# Tuning a minibinder against a DUF4440 domain-containing protein

The target is a DUF4440 domain-containing protein from Betaproteobacteria.

Target sequence: MLESIEHQIDAVEEELRLAMLASDVESLDALISPSLIFTTHFGSSISKQDDLDIHRSGALKFQAIEPSERKVLILNGLGYVSVRMRLSGAFSGSPFQEDVRFSRVWQRSQRNSWQVVVGQATVVQPK

Starting binder sequence: QPVSYAEFVMFMMHAWIQIRRAARESGNSEEELEAAEEEIRQALQQARRAQHQGGRFSRRQRLLIIRLFIRLIRRFRRRRRRR

Predicted complex (target, then binder):
Amino acid sequence: MLESIEHQIDAVEEELRLAMLASDVESLDALISPSLIFTTHFGSSISKQDDLDIHRSGALKFQAIEPSERKVLILNGLGYVSVRMRLSGAFSGSPFQEDVRFSRVWQRSQRNSWQVVVGQATVVQPK
Amino acid sequence: QPVSYAEFVMFMMHAWIQIRRAARESGNSEEELEAAEEEIRQALQQARRAQHQGGRFSRRQRLLIIRLFIRLIRRFRRRRRRR
Repeated sequence: MLESIEHQIDAVEEELRLAMLASDVESLDALISPSLIFTTHFGSSISKQDDLDIHRSGALKFQAIEPSERKVLILNGLGYVSVRMRLSGAFSGSPFQEDVRFSRVWQRSQRNSWQVVVGQATVVQPK
Repeated sequence: QPVSYAEFVMFMMHAWIQIRRAARESGNSEEELEAAEEEIRQALQQARRAQHQGGRFSRRQRLLIIRLFIRLIRRFRRRRRRR
């Protein structure tokens, strides 16, 4: 039975969330395109290797990743997502909390699995 | 504008990523990288202690933290020889 593309994107977004929450590097490696272009809210770029490295090192530990306000748009077989995420965790043992809106583009690989190929983060301002 | 502790932690995580990328590109030793990461950890602990005492980061403190970040990045940034 085939799920709609929108439902498939909802599923991989949840897989990504859980992989980030657990620092599951193997799952992240499968979910992230080697061609990833990710732009931080500081305007800098993060590669797939950078993303895997911070998780693999153990420096970043999430406690919670709570999504809200998710919007999905399907364009020519690509899945665009805008989602708000309230994040909490620790970086190098220092607790943090952050409210961030992520934009992601999902693309099918040659093996017909979804991978994030583009991402961007923006800080959500209070009020 | 005040910088919250959470904003400072996220800023330092970004710095950590940039430092590790620069170290990979330059071929710096693992020991040099660990020393820089320890400086980042110590800065985070100091900021947390200041927050627990009801302090907020002053403009001067923010500038000192930014200078630490720039110094660490420059230490590990790959340099090309010019002809």

All structures and effects on binding here are computed rather than measured, and reflect how a structure prediction model judges the interface.

## The middle of helix 1 and its neighbors

What happens when binder helix 1 takes M13I and R20K together?

The pair scores below the starting design, which stays the running best. Binder M13 rests against the target's hydrophobic I54, L60 and F91, while binder R20 forms a salt bridge with target D53. The variant cannot be placed reliably, so its contacts are unknown and neither mutation can be singled out.

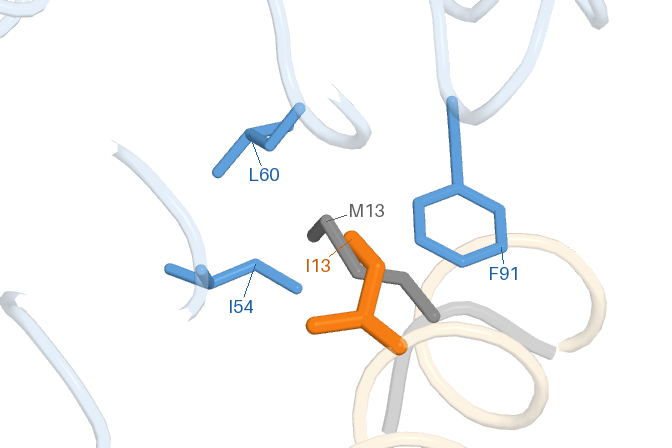
M13I beside target I54, L60 and F91, with the old side chain in gray, the new one in orange and target residues in blue. Throughout, dashed lines are the polar contacts of just the one model drawn; a bond that most other predictions lack is treated as absent in the text.

How does the binder fare with aromatic rings from M13Y in helix 1 and L44F in helix 2?

This step is predicted to weaken binding greatly. Both original side chains touch target F91, and binder L44 also meets target S94. Larger rings may crowd this shared patch, but without a dependable pose that is only an inference.

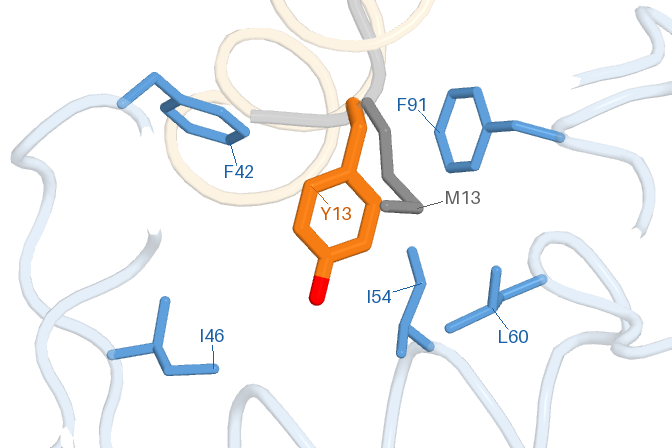
M13Y among target F42, I46, I54, L60 and F91.

What follows from combining F11P and W16M in helix 1?

The calculation disfavors the combination. Binder F11 only grazes target F42, whereas binder W16 spreads across target I54, S57, A59 and F91. The variant's placement is uncertain. Proline tends to disrupt helices and methionine covers less surface than tryptophan, so either mutation could contribute.

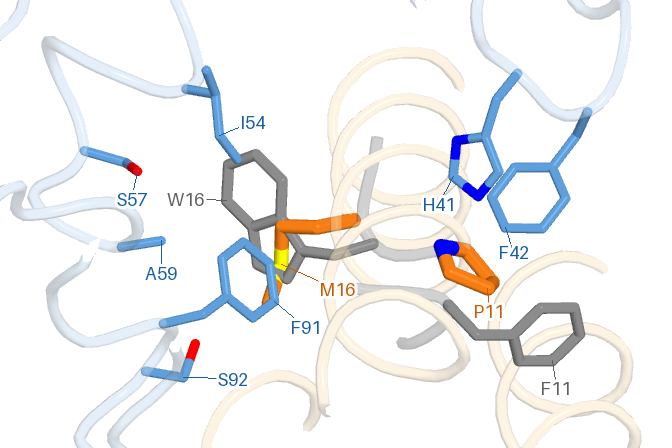
W16M and F11P with target residues including F42, I54, S57, A59 and F91.

What is the effect of R21V, which puts a small nonpolar side chain in place of a long charged one?

It is predicted to be tolerated, scoring about level with the running best, and is not carried forward. Binder R21 hydrogen-bonds to the backbone of target S45 and pairs with target D50; valine simply leans on D50. Elsewhere, binder V9 gains target S94 and binder I40 gains target F91, while binder M10 and M13 lose some packing. These changes may roughly cancel.

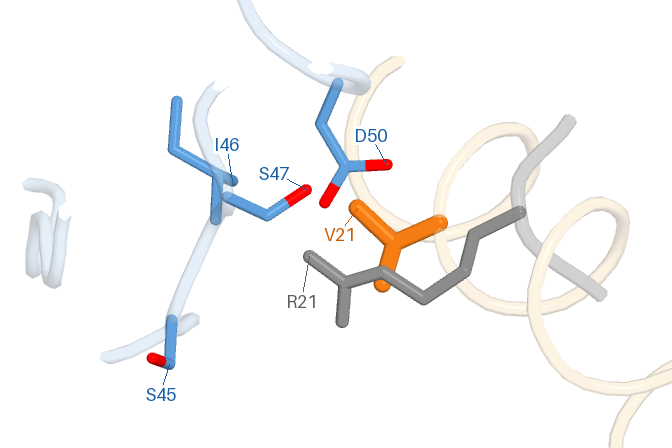
R21V next to target S45, I46, S47 and D50.

One helical turn along, how does R24Q compare?

It scores below the running best. Binder R24 lies against target Q49 and forms salt bridges with target D50 and D53. No trustworthy pose emerges for the variant, but neutral glutamine cannot form salt bridges, which suggests that positive charge is useful here.

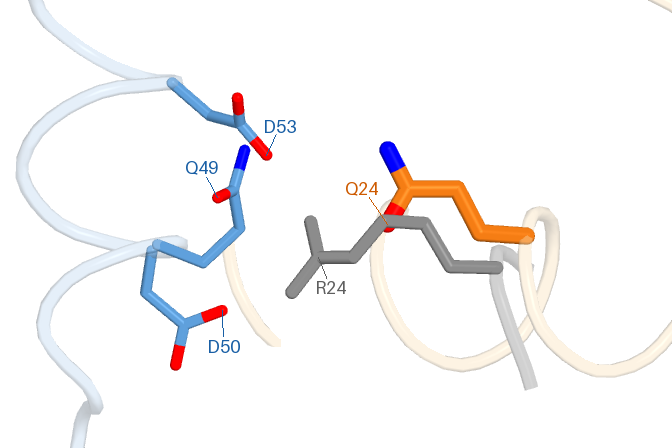
R24Q with target Q49, D50 and D53.

What do M13E in helix 1 and R41I in helix 2 do together?

They are predicted to be severely damaging. Binder R41 makes only glancing contact with target S92, but binder M13 occupies the patch formed by target I54, L60 and F91. Burying a carboxylate there is a plausible cost, though the mutations are not separated and the variant has no reliable placement.

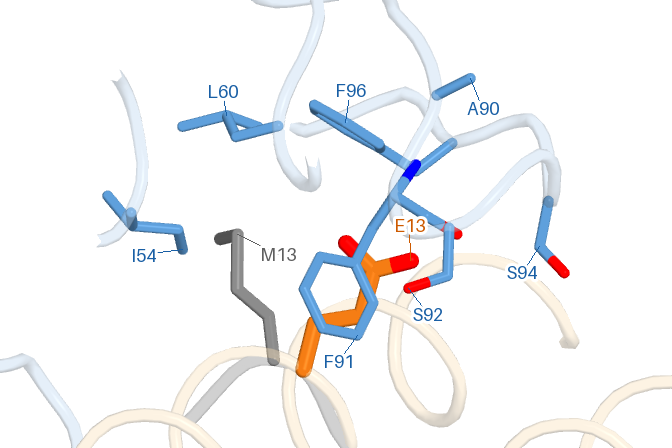
M13E, laid onto the earlier design's pose, with target residues including I54, L60, F91 and F96.

How does binder position 21 respond to the ring introduced by R21Y?

The variant scores far below the running best, and its pose is unresolved. Losing arginine's bonds to target S45 and D50 is unlikely to be the whole reason, because valine gives them up at no apparent cost. More likely, the bulky, rigid ring fits poorly.

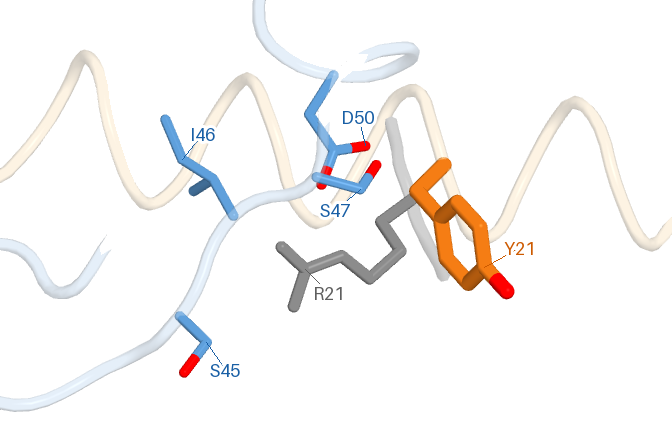
R21Y beside target S45, I46, S47 and D50.

What comes of pairing H14Q in helix 1 with L44E in helix 2?

Binding is predicted to weaken. Binder H14 sits against target F42 and hydrogen-bonds to target S44, while binder L44 covers target F91 and S94. The step removes a ring beside one phenylalanine and may put a charge beside the other. Either could matter, and the new contacts cannot be assigned with confidence.

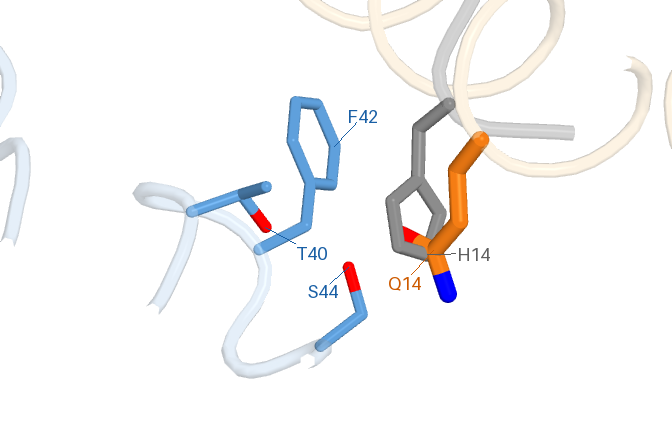
H14Q near target T40, F42 and S44.

What does R20M, an exchange of charge for a flexible nonpolar chain, do in helix 1?

It is predicted to strengthen binding greatly, and the variant becomes the running best. Binder R20 pairs with target D53, whereas methionine lies along both D53 and I54. Binder A6 also gains target F96 and Q97, and binder V9 gains target F91, although binder W16 leaves target I54, S57 and A59. Nonpolar packing seems to suit this spot better than the salt bridge, perhaps by letting the helix settle differently.

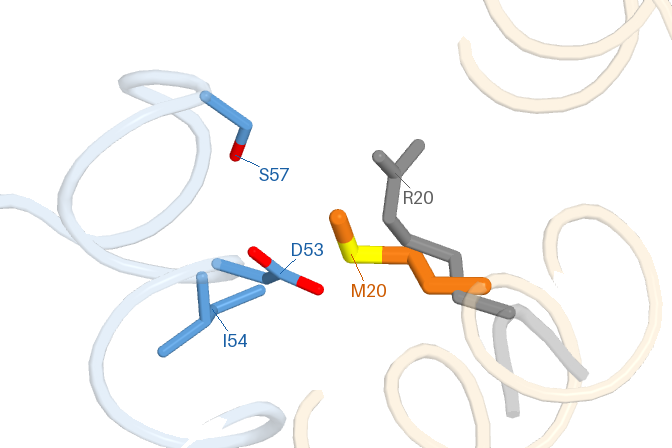
R20M alongside target D53, I54 and S57.

## The N-terminal half of helix 1

With M20 in place, how does the binder take H14D?

The calculation strongly disfavors it. In the running best, binder H14 nestles against target T40 and F42. Aspartate still touches F42 and hydrogen-bonds to target T40 and S44, but binder A6, V9 and M13 lose their respective contacts with target Q97, P95 and I54. The new hydrogen bonds probably cannot repay the cost of partly burying a charge and loosening the packing elsewhere.

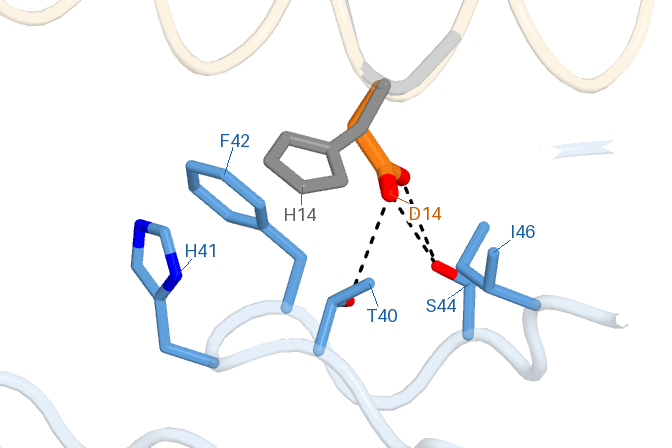
H14D with target T40, H41, F42, S44 and I46.

What happens when Y5A shortens a side chain near the start of helix 1?

This mutation is predicted to be damaging. Binder Y5 lies against target P95, and alanine makes no lasting contact with the target. The same contacts of binder A6, V9 and M13 disappear as in the previous step. Binder E37 gains target A59 and binder R48 gains target S94, apparently without making up the loss. The ring may help anchor this end of the helix.

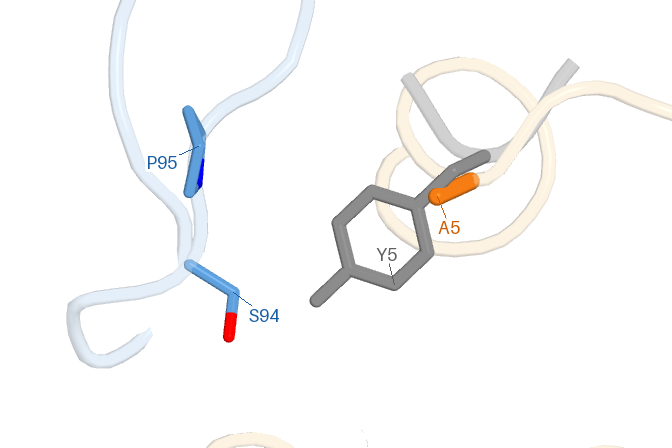
Y5A beside target S94 and P95.

Where do E7Q and M13L, both in helix 1, leave the design?

It scores above the running best and takes its place, so both mutations are carried forward with R20M. Binder position 7 only brushes target Q97 and E98, before and after. Leucine keeps methionine's contacts with target I54, L60 and F91, and binder M12 now reaches F91 too.

Leucine may fill the patch with less flexibility than methionine, while avoiding isoleucine's branch near the backbone, tyrosine's bulk and glutamate's charge. However, every mutation at position 13 comes with a partner, and here E7Q could also contribute by removing a negative charge near target E98.

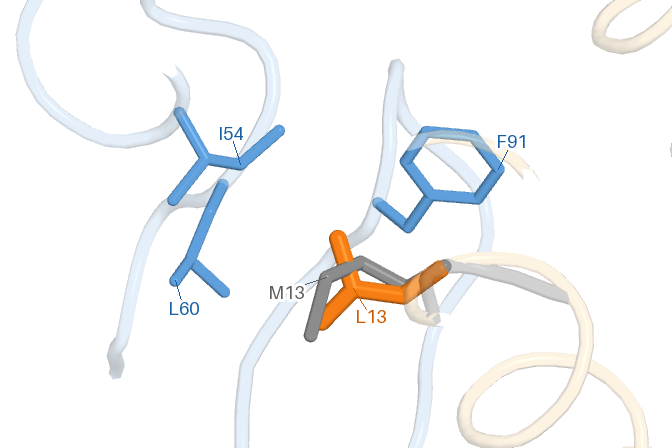
M13L among target I54, L60 and F91.

## Helix 2 and the rim of the interface

What is the effect of reversing a charge in helix 2 with R48E?

Binding is predicted to weaken sharply. Binder R48 rests on target P95, while glutamate only skims S94 and P95. Binder Y5 also loses P95, and binder E37 and R41 come away from target S92. Arginine's long chain may help hold both helices against this stretch of the target.

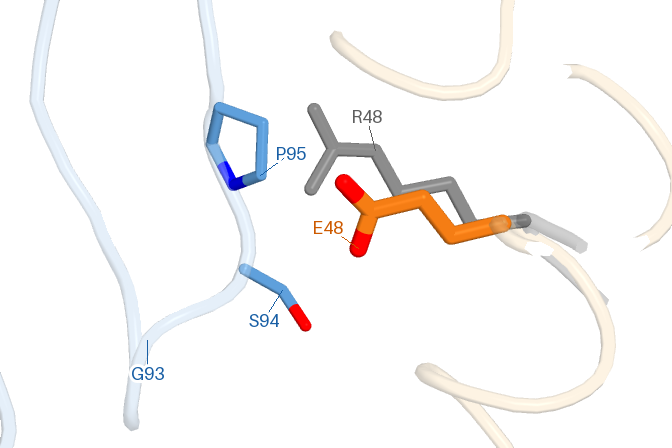
R48E near target G93, S94 and P95.

How does R48E fare alongside Q45R, one turn earlier in helix 2?

The pair scores below the running best, though the drop is smaller than for R48E alone. Binder position 45 has no stable target contact as either residue. Binder E48 again just grazes target S94 and P95, and binder Y5 again loses P95. The added arginine might offset the charge or stabilize the helix, but no direct contact explains the difference.

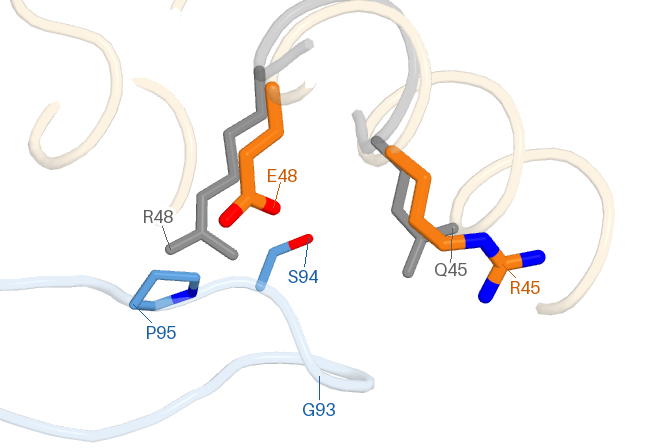
R48E and Q45R with target G93, S94 and P95.

And what if R48E is combined with A6S in helix 1?

This step is also disfavored by the calculation, again less heavily than R48E alone. Binder A6 touches target F96 and Q97; serine keeps F96 and hydrogen-bonds to the Q97 backbone, which may soften the loss. Binder E48 hardly reaches target P95, however, and binder Y5 and V9 both lose their hold on it.

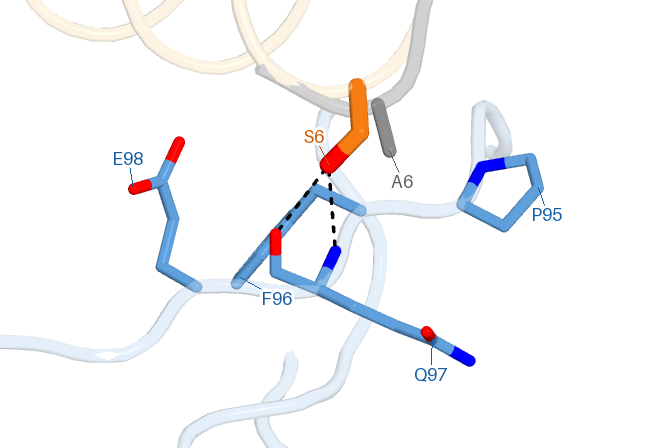
A6S beside target P95, F96, Q97 and E98.

What does Q18N, which shortens an amide side chain in helix 1 by one carbon, do?

It is predicted to be damaging. Binder Q18 lightly touches target S44 and S45, and asparagine makes no consistent contact. So faint an interaction does not readily explain the result; asparagine's lower helix propensity may play a part.

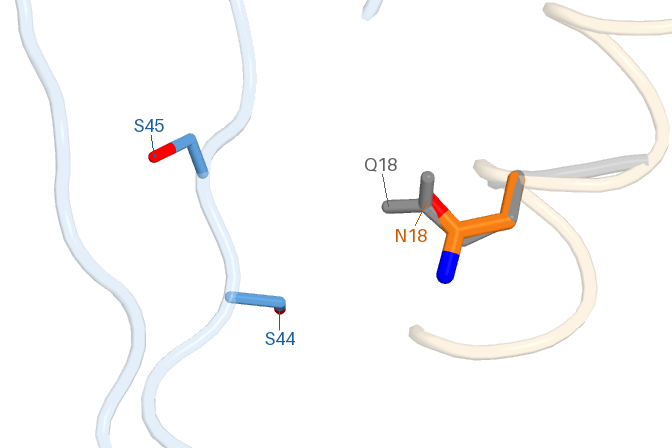
Q18N next to target S44 and S45.

How does the small, neutral side chain of R48A compare with arginine in helix 2?

It scores below the running best. Alanine loses binder R48's contact with target P95 and finds no substitute. Since it adds no negative charge, the result suggests that arginine itself contributes, and that glutamate carries an extra penalty.

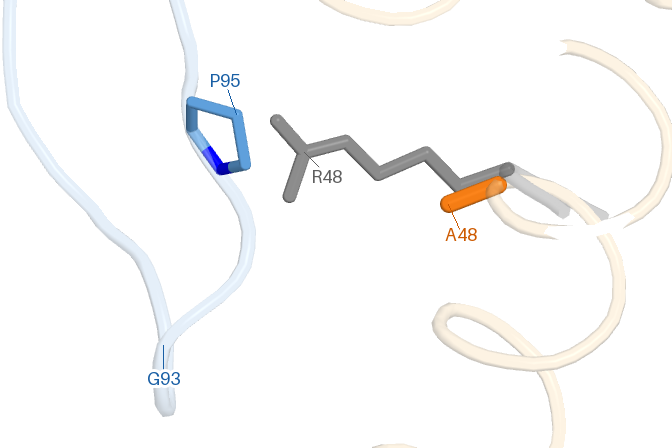
R48A with target G93 and P95.

## The interface as a whole

The best design overall carries E7Q, M13L and R20M. It scores far above the starting design, and its interface is predicted with confidence.

Final binder sequence: QPVSYAQFVMFMLHAWIQIMRAARESGNSEEELEAAEEEIRQALQQARRAQHQGGRFSRRQRLLIIRLFIRLIRRFRRRRRRR

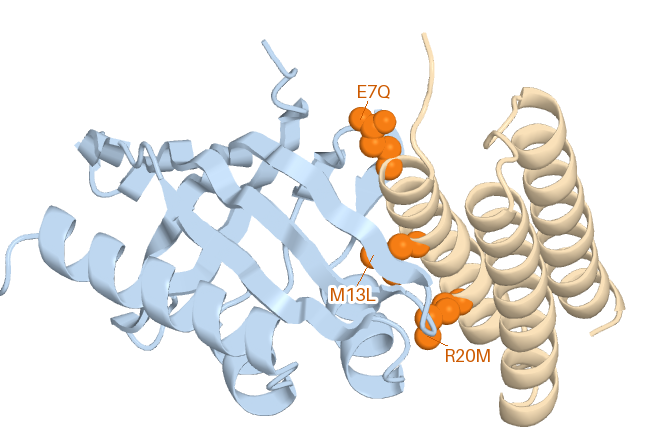
The whole final complex, with the target in pale blue, the binder in pale orange and the side chains that differ from the start as orange spheres.

The predictions favor a binder with a nonpolar center. Binder L13 meets target I54, L60 and F91, and binder V9, M12, W16, I40 and L44 also gather around F91. Binder I17 and M20 extend the packing over target I54, with methionine at position 20 the only gain traced to a single mutation. Binder M10, F11 and H14 cover target F42, where histidine at position 14 is much preferred to aspartate.

At the edges, the calculation favors side chains with reach: an aromatic ring at binder position 5 and arginine at 48 against target P95, arginine at binder position 24 facing target D50 and D53, and glutamine over asparagine at binder position 18. Binder position 21 accepts either arginine or valine.

The predictions argue against an acidic residue at binder position 14 or 48, tyrosine at 21, glutamine at 24, and alanine at 5 or 48. On the weaker evidence of paired mutations, they also discourage charge or aromatic bulk at binder positions 13 and 44, and proline within helix 1.